# Reshaping a minibinder against a Lactococcus acetyltransferase

The surface this binder covers is a patch of helices and loops, where leucines, tyrosines and histidines lie among charged and polar side chains. It belongs to a GNAT family acetyltransferase from Lactococcus, and the binder is a helical miniprotein of 71 residues. All structures and outcomes here come from a prediction model, so real binding may differ.

Target sequence: MTIKHTRDNLSPVYHQSLSIRHAVFVKEQQVPLTLEIDQNEAYCIHFVLFDDADTPVATLRILPDKSGKQALIQRVATLKPYRGKGYAFDLMTEALAFLKTQQIELAELHAQLEAIPFYEKLGFTSFGDEFLDADIKHLAMKKTV

Starting binder: MKSSLWKKIREAAREMRRILRKESDPEIREYLRKQAYAKLLALFIDENDSSKNPEQVLREFREAMKEVEPQ

Co-folded model of the target and the binder:
């Protein structure tokens, strides 16, 4: 298992990240392409997990805020055949460790309600009120890194 | 690579260069470049058949971008 990250949208790692997001969000979940690539894309650090066969199977992106002390974790996705194997957990663990090396103090994310138990195992705590994003209920969650 | 997709990539690259010439702030220029590449790659992935090898798609995209990038 190997995890790589990049800020470079011309790198192979970014291309692999976007291929996973396309498969999961655009094709499977039917998110419009214009919403999947938002105005924050160029600010993000993109992570890809490769399995033991060097297949890119899971991704996420990190959006740091302007203070440099807080980051939003977004676009967490695992390819359908590779779900239920702990890849998303391993990827999140590495991303949180990376945030610590960057002196980020707080990690946030917006979880679909069914994913809340997964993020609680990673030490995230929910806060605030439920909200709709793309007609799906979400809850904000945070963790001190 | 399909002729119509390559034409879209060329047109988007020309537009990106036109926009970049008008902007002098290096941080904004870097943002605009990275944002444009993300949109072009997303279009390229979306236009290709999902049965194609993802590594082949990425090679084709990078080759197409070399033809339209300034040296």
């Amino acid at each position: 298992m190997t995890i790589k990250h990049t800020r470079d949208n011309l790198s192979p790692v970014y291309h692999q990240s976007l291929s996973i997001r396309h498969a999961v969000f655009v094709k499977e979940q039917q998110v419009p392409l214009t919403l999947e690539i938002d105005q924050n894309e160029a600010y993000c650090i993109h992570f890809v997990l490769f399995d033991d066969a060097d297949t890119p199977v899971a991704t996420l992106r990190i959006l740091p805020d302007k203070s440099g002390k807080q980051a939003l974790i977004q676009r967490v996705a695992t390819l359908k055949p590779y779900r239920g194997k702990g890849y998303a957990f391993d990827l999140m663990t590495e991303a949180l460790a990376f945030l610590k090396t960057q002196q980020i103090e707080l990690a946030e994310l917006h979880a679909q309600l069914e994913a809340i138990p997964f993020y609680e195992k990673l030490g995230f705590t929910s806060f605030g009120d439920e909200f709709l994003d793309a007609d799906i209920k979400h809850l904000a969650m945070k963790k001190t890194v | 690579m399909k002729s119509s997709l390559w034409k879209k990539i060329r047109e988007a690259a020309r537009e990106m260069r036109r926009i970049l010439r008008k902007e002098s702030d290096p941080e904004i220029r870097e943002y605009l470049r990275k944002q444009a590449y993300a949109k072009l790659l997303a279009l390229f992935i979306d236009e290709n058949d999902s049965s194609k090898n993802p590594e082949q798609v990425l090679r084709e995209f990078r080759e197409a971008m070399k033809e339209v990038e300034p040296q």

The binder lays its second helix along the patch, with its third helix at one edge. Each variant is built from the current lead, the best design so far, and compared with it. Substitutions are always in the binder.

## 1. What does the hydroxyl at position 31 contribute?

Changing tyrosine 31 to phenylalanine leaves the variant behind in the prediction. Either ring, projecting from the second helix, rests against the target's Ala42 and Tyr43, but only tyrosine has a hydroxyl to hydrogen-bond with the backbone of target Gln39. Losing that bond is the likely cost in this design.

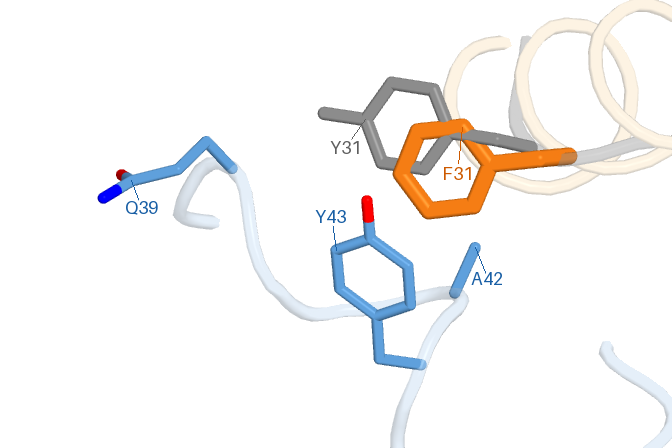
Tyrosine 31 to phenylalanine near target Gln39, Ala42 and Tyr43, with the old side chain in gray, the new one in orange and target residues in blue. Throughout, dashed lines are the polar contacts of just the one model drawn; the text follows the consensus of the predictions, so the two can differ.

## 2. What happens when substitutions span both contact helices?

This variant takes glutamine 35 to asparagine, isoleucine 45 to serine, aspartate 46 to glutamine and leucine 58 to valine, and it comes out far behind. The model cannot place it reliably on the target.

In the current lead, Gln35 hydrogen-bonds to the backbone of target Asp38 and Ala42. Binder Ile45 lies against target Leu18 and His22, Asp46 bonds to that histidine, and Leu58 touches target His15. Shorter side chains and a lost charge could disturb any of these, so no single substitution can be blamed.

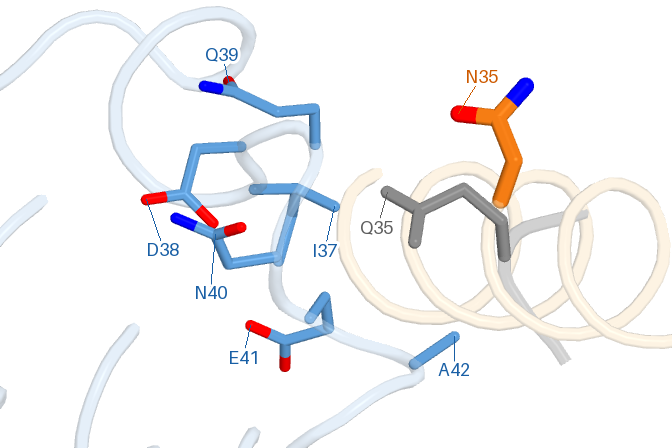
Glutamine 35 to asparagine, overlaid on the earlier design's pose, beside target residues Ile37 through Ala42.

## 3. How does serine fare at position 35?

With glutamine 35 to serine alone, the variant falls far behind and has no dependable predicted position. Serine can form hydrogen bonds, but is probably too short to reach the target backbone at Asp38 and Ala42. A need for glutamine's length would also fit the result with asparagine.

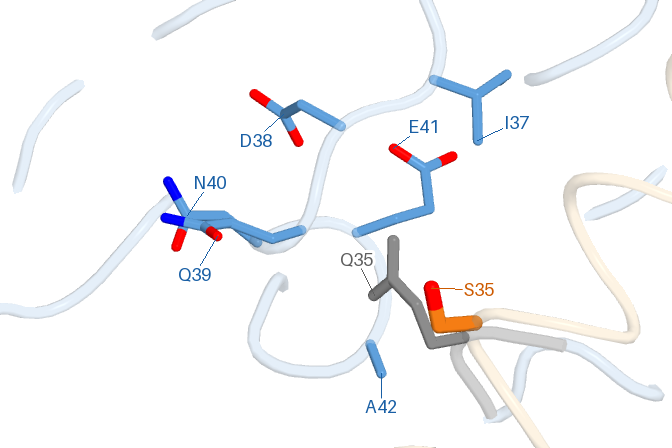
Glutamine 35 to serine beside target residues Ile37 through Ala42.

## 4. What do positions 37, 42, 61 and 62 do together?

Tyrosine 37 to histidine, alanine 42 to valine, phenylalanine 61 to alanine and arginine 62 to serine together put the variant far behind, with its placement uncertain.

The current lead sets Tyr37 against target Leu10 and its own Ala42 against target Leu33 and Ile37. On the third helix, Phe61 meets target His15, while Arg62 only grazes Pro12 and His15. Removing the phenylalanine ring might loosen both the interface and the binder's fold, but the effects cannot be separated.

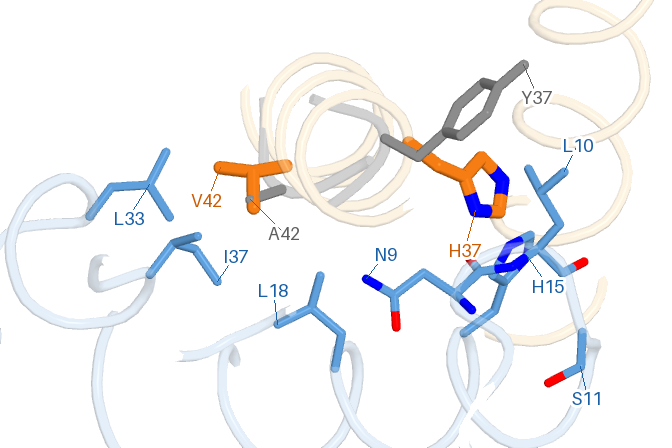
Alanine 42 to valine and tyrosine 37 to histidine, overlaid on the earlier design's pose, near target Leu10, Leu33 and Ile37.

## 5. How do aromatic rings suit positions 46 and 58?

The prediction puts aspartate 46 to phenylalanine, paired with leucine 58 to phenylalanine, far behind and finds no convincing complex. A phenyl ring cannot replace the hydrogen bond from Asp46 to target His22, and a ring at 58 may crowd target His15. Either could account for the result.

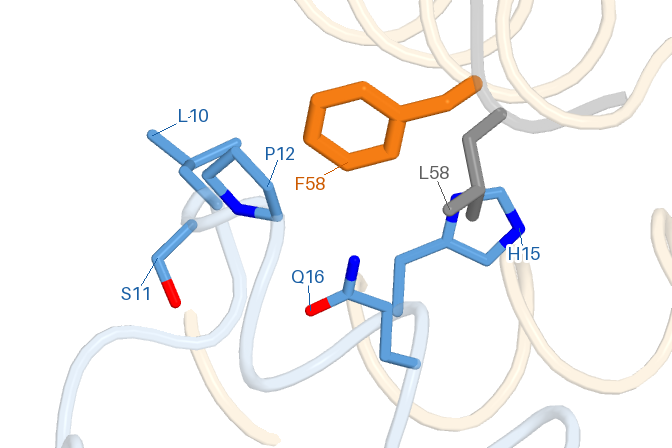
Leucine 58 to phenylalanine near target Pro12, His15 and Gln16.

## 6. What comes of changing positions 2, 31, 34 and 42?

Combining lysine 2 to threonine, tyrosine 31 to phenylalanine, lysine 34 to arginine and alanine 42 to leucine brings the variant out ahead. It becomes the current lead, and all four substitutions carry forward.

Binder Leu42 keeps alanine's contacts with target Leu33 and Ile37 and extends to Leu18, His22 and Glu36, plausibly filling a largely hydrophobic hollow. Arg34 gives up lysine's hydrogen bonds to the backbone of target Arg7 and Ala42, and forms a salt bridge with Asp8. Nearby, binder Gln35 gains a bond to the backbone of target Glu41.

Position 2, in a loop, has no lasting target contact, and Phe31 again loses the bond to target Gln39. Leucine is an appealing explanation for the gain, but the credit belongs to the group.

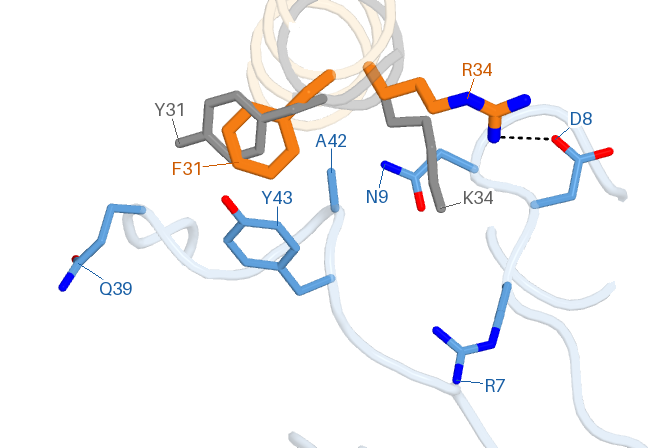
Lysine 34 to arginine and tyrosine 31 to phenylalanine, with target Arg7, Asp8, Asn9, Gln39, Ala42 and Tyr43.

## 7. How does tryptophan sit at position 38?

Alanine 38 to tryptophan lands far behind in the prediction, without a settled binding arrangement. The alanine methyl group nestles against target Tyr14 and Ile37, in the middle of the interface. A large indole ring there probably holds the helix away from the surface.

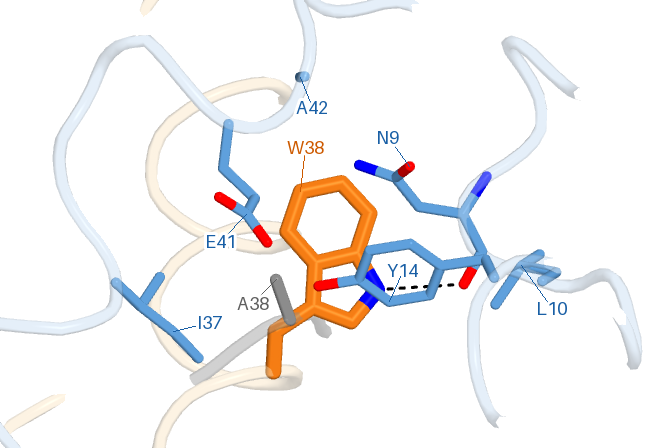
Alanine 38 to tryptophan among target Asn9, Tyr14, Ile37 and Glu41.

## 8. What if the ring moves from position 37 to 39?

Tyrosine 37 to serine with lysine 39 to phenylalanine comes out behind. Binder Phe39 reaches target Leu33 and Thr34 as well as Ile37, which lysine already touched. Ser37, however, loses the tyrosine's hold on target Asn9 and Leu10. That loss may outweigh the new contacts, though neither substitution is tested alone.

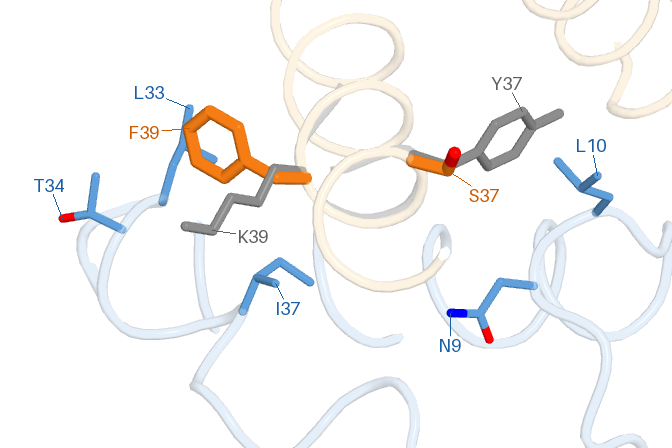
Lysine 39 to phenylalanine and tyrosine 37 to serine, with target Asn9, Leu10, Leu33, Thr34 and Ile37.

## 9. What about valine at position 38?

Taking alanine 38 to valine sends the variant far behind, and the model is unsure where it sits. Valine is much smaller than tryptophan, yet it branches right next to the backbone and is less comfortable in a helix than alanine. The space by target Tyr14 and Ile37 seems too tight even for this modest increase.

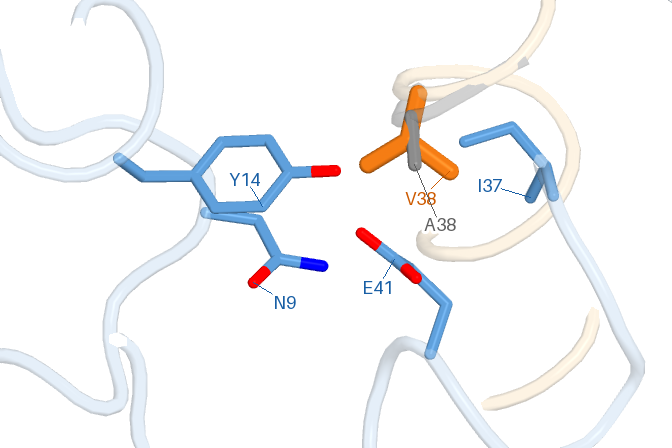
Alanine 38 to valine among target Asn9, Tyr14, Ile37 and Glu41.

## 10. What does histidine do at position 58?

Leucine 58 to histidine finishes about level with the current lead and is not kept. Leucine touches target Pro12 and His15, whereas histidine leaves the proline and adds a hydrogen bond to His15. Binder Arg62 also loses a bond to the backbone of target Leu10, so gains and losses may cancel at this edge.

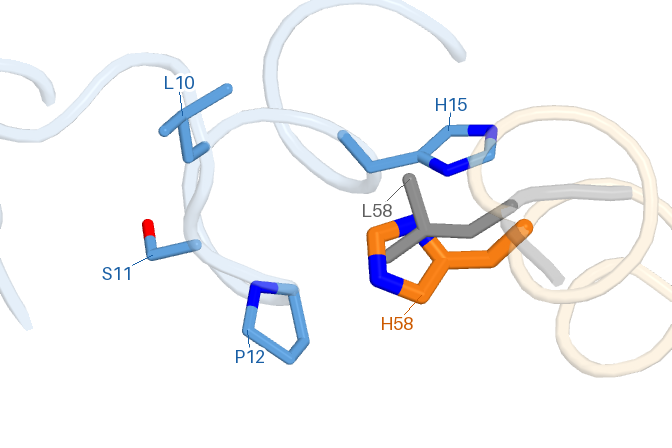
Leucine 58 to histidine near target Leu10, Ser11, Pro12 and His15.

## 11. How do alanine at 34 and threonine at 38 combine?

The variant with arginine 34 to alanine and alanine 38 to threonine trails far behind, with no trustworthy modelled complex. Ala34 cannot form the salt bridge with target Asp8. Threonine is branched like valine, so it may meet the same crowding by target Tyr14 and Ile37. Both could contribute.

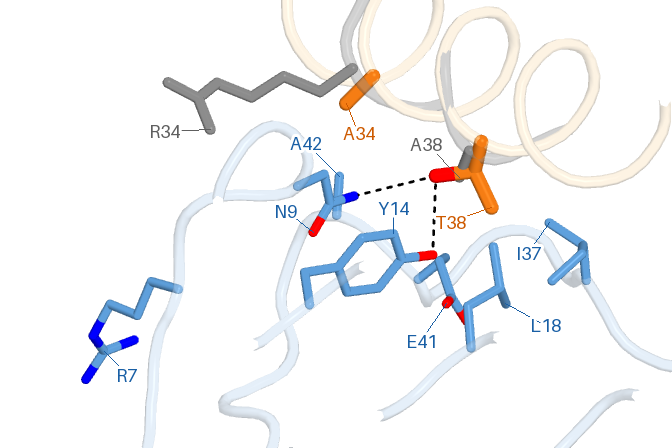
Alanine 38 to threonine and arginine 34 to alanine, with target Arg7, Asn9, Tyr14 and Ile37.

## 12. What follows from serine at 38 and lysine at 50?

Alanine 38 to serine, together with serine 50 to lysine, comes out ahead in the prediction, and both pass into the new current lead.

Binder Ser38 stays against target Tyr14 and Ile37 while adding hydrogen bonds to Asn9 and Tyr14. Small and unbranched, it appears to supply a polar group without crowding. Further along the helix, Ile45 now touches target Ser19, and Asp49 settles against target His22 and Lys27. On the third helix, Leu58 and Arg62 lose contacts.

Neither residue at position 50 touches the target consistently. Ser38 is therefore the more visible explanation, although an indirect effect of Lys50 remains possible.

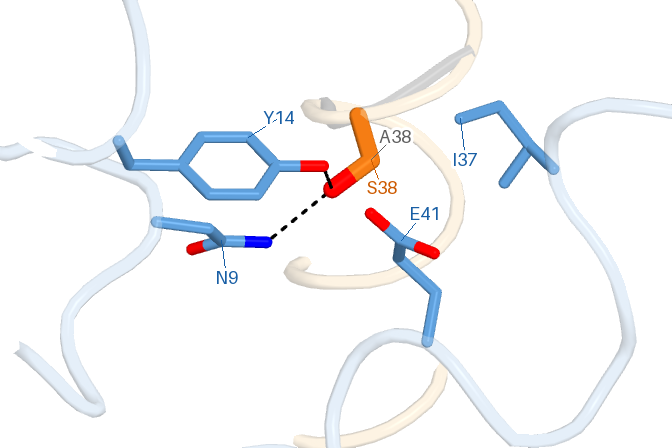
Alanine 38 to serine among target Asn9, Tyr14, Ile37 and Glu41.

## 13. What role does the charge at position 49 play?

Aspartate 49 to glutamine drops the variant far behind and leaves its position on the target in doubt. Binder Asp49 lies against target His22 and forms a salt bridge with Lys27. Glutamine is longer and neutral, which suggests that the charge pair helps anchor this end of the helix.

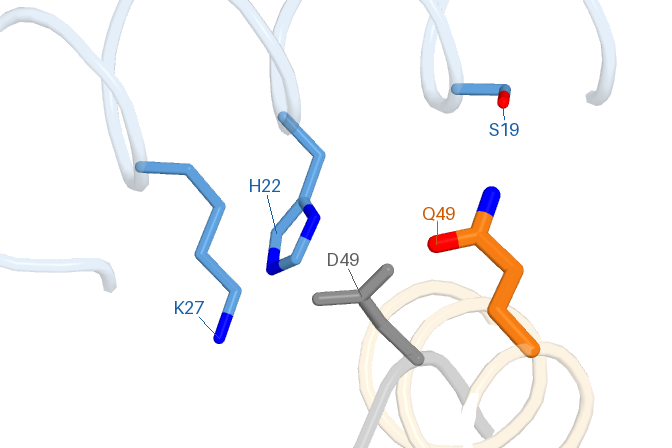
Aspartate 49 to glutamine near target Ser19, His22 and Lys27.

## 14. How does tyrosine at 31 compare in this setting?

Returning phenylalanine 31 to tyrosine gives roughly a tie, so Phe31 stays. The hydrogen bond to the backbone of target Gln39 reappears, and binder Arg34 gains one to the backbone of target Arg7, but Gln35 loses its bond to the backbone of target Glu41. The hydroxyl that helped the starting design makes little net difference here, so its value seems to depend on its surroundings.

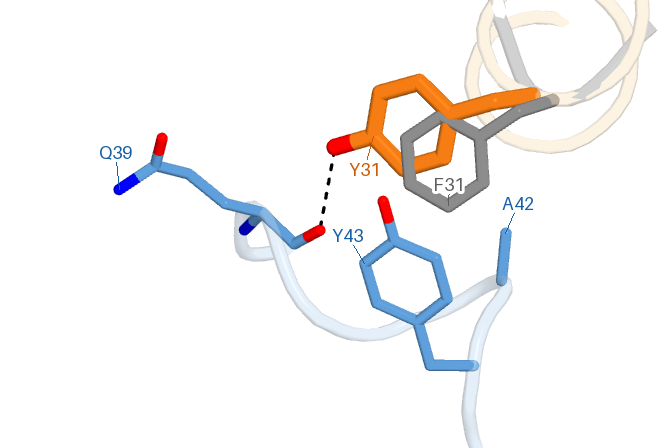
Phenylalanine 31 to tyrosine beside target Gln39, Ala42 and Tyr43.

## 15. What happens when positions 31, 37, 38 and 39 all change?

With phenylalanine 31 to histidine, tyrosine 37 to phenylalanine, serine 38 to leucine and lysine 39 to proline, the variant comes out far behind and cannot be placed with confidence.

Leucine cannot make the bonds from Ser38 to target Asn9 and Tyr14, and brings bulk to an apparently cramped site. Proline, replacing a lysine that touches target Ile37, tends to break helices. Both are likelier culprits than the ring swaps by target Tyr43 and Leu10, though none is isolated.

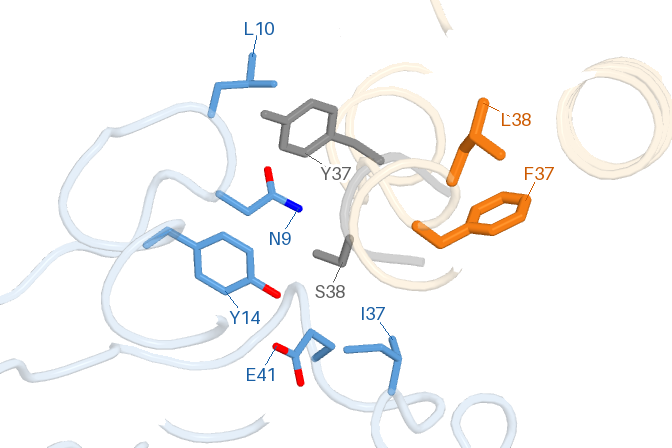
Serine 38 to leucine and tyrosine 37 to phenylalanine, overlaid on the earlier design's pose, near target Asn9, Leu10, Tyr14 and Ile37.

## 16. How does alanine at 42 pair with glutamine at 49?

Leucine 42 to alanine plus aspartate 49 to glutamine ends up far behind, with no clear binding mode. Alanine would probably give up leucine's reach to target Leu18, His22 and Glu36, and glutamine removes the charge facing target Lys27. Since Gln49 alone already causes a large drop, this says little about position 42.

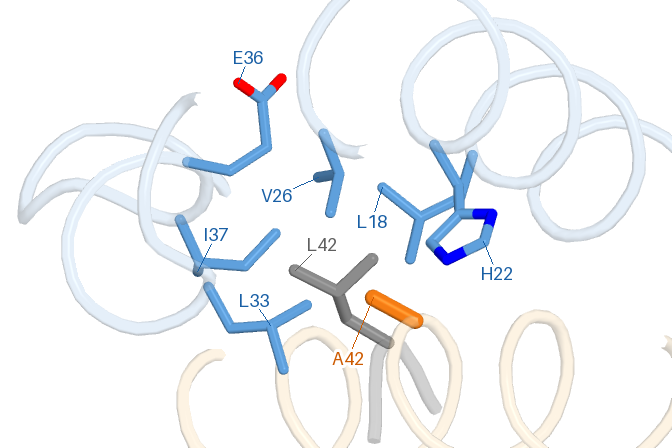
Leucine 42 to alanine, overlaid on the earlier design's pose, among target Leu18, His22, Leu33, Glu36 and Ile37.

## 17. What does leucine do at position 68?

Valine 68 to leucine comes out ahead in the prediction and becomes the current lead. Neither side chain, near the end of the third helix, makes steady contact with the target, so the interface does not explain the gain. Leucine favors helices more than valine does and may stabilize the binder itself.

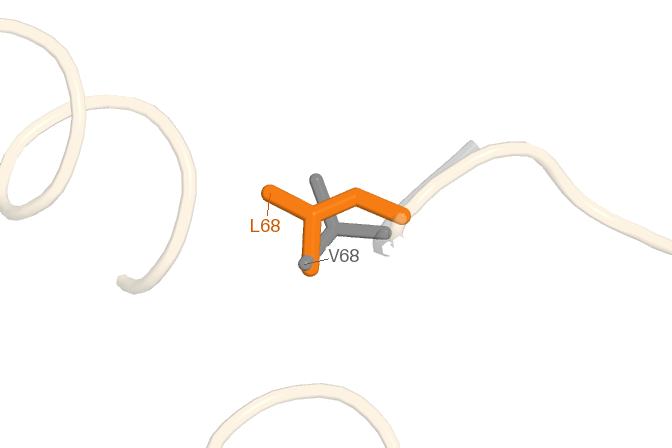
Valine 68 to leucine, with no target residue close enough to be shown.

## The resulting design and what this target wants

The Leu68 variant is the best overall, far ahead of the starting design and with a confidently predicted interface. It carries Thr2, Phe31, Arg34, Ser38, Leu42, Lys50 and Leu68.

Final binder: MTSSLWKKIREAAREMRRILRKESDPEIREFLRRQAYSKLLLLFIDENDKSKNPEQVLREFREAMKELEPQ

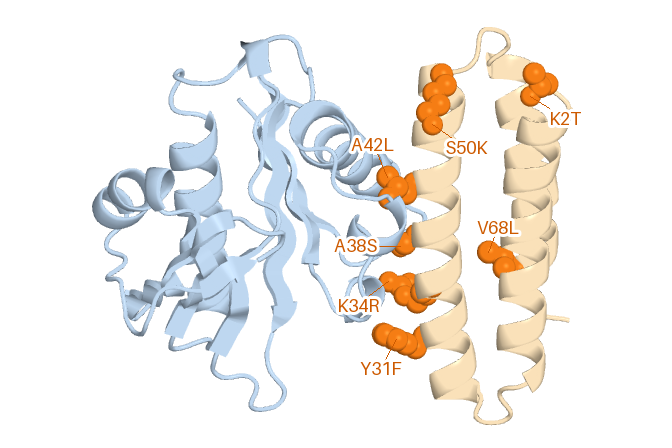
The final complex, with the target in pale blue, the binder in pale orange and side chains that differ from the start as orange spheres.

The predictions favor an interface carried by the binder's second helix. At its hydrophobic center, Leu41, Leu42 and Ile45 surround target Leu18, with Leu42 extending to Leu33 and Ile37. Position 38 needs to be small and unbranched: alanine fits, and serine adds hydrogen bonds to target Asn9 and Tyr14.

At one end, the predictions favor phenylalanine or tyrosine at 31 against target Tyr43, Tyr37 against target Leu10, and Gln35 reaching the target backbone at Asp38, Glu41 and Ala42. Binder Arg34 lies against target Asn9, although its salt bridge with Asp8 is absent from the final model. At the other end, they favor acidic side chains, with Asp46 bonding to target His22 and Asp49 pairing with target Lys27.

The clearest things to avoid, each predicted to be costly alone, are bulk or branching at 38, a short side chain at 35 and a neutral replacement for Asp49. Variants that remove Asp46, shrink Tyr37 or put proline in the contact helix also come out behind, though only in combination with other substitutions.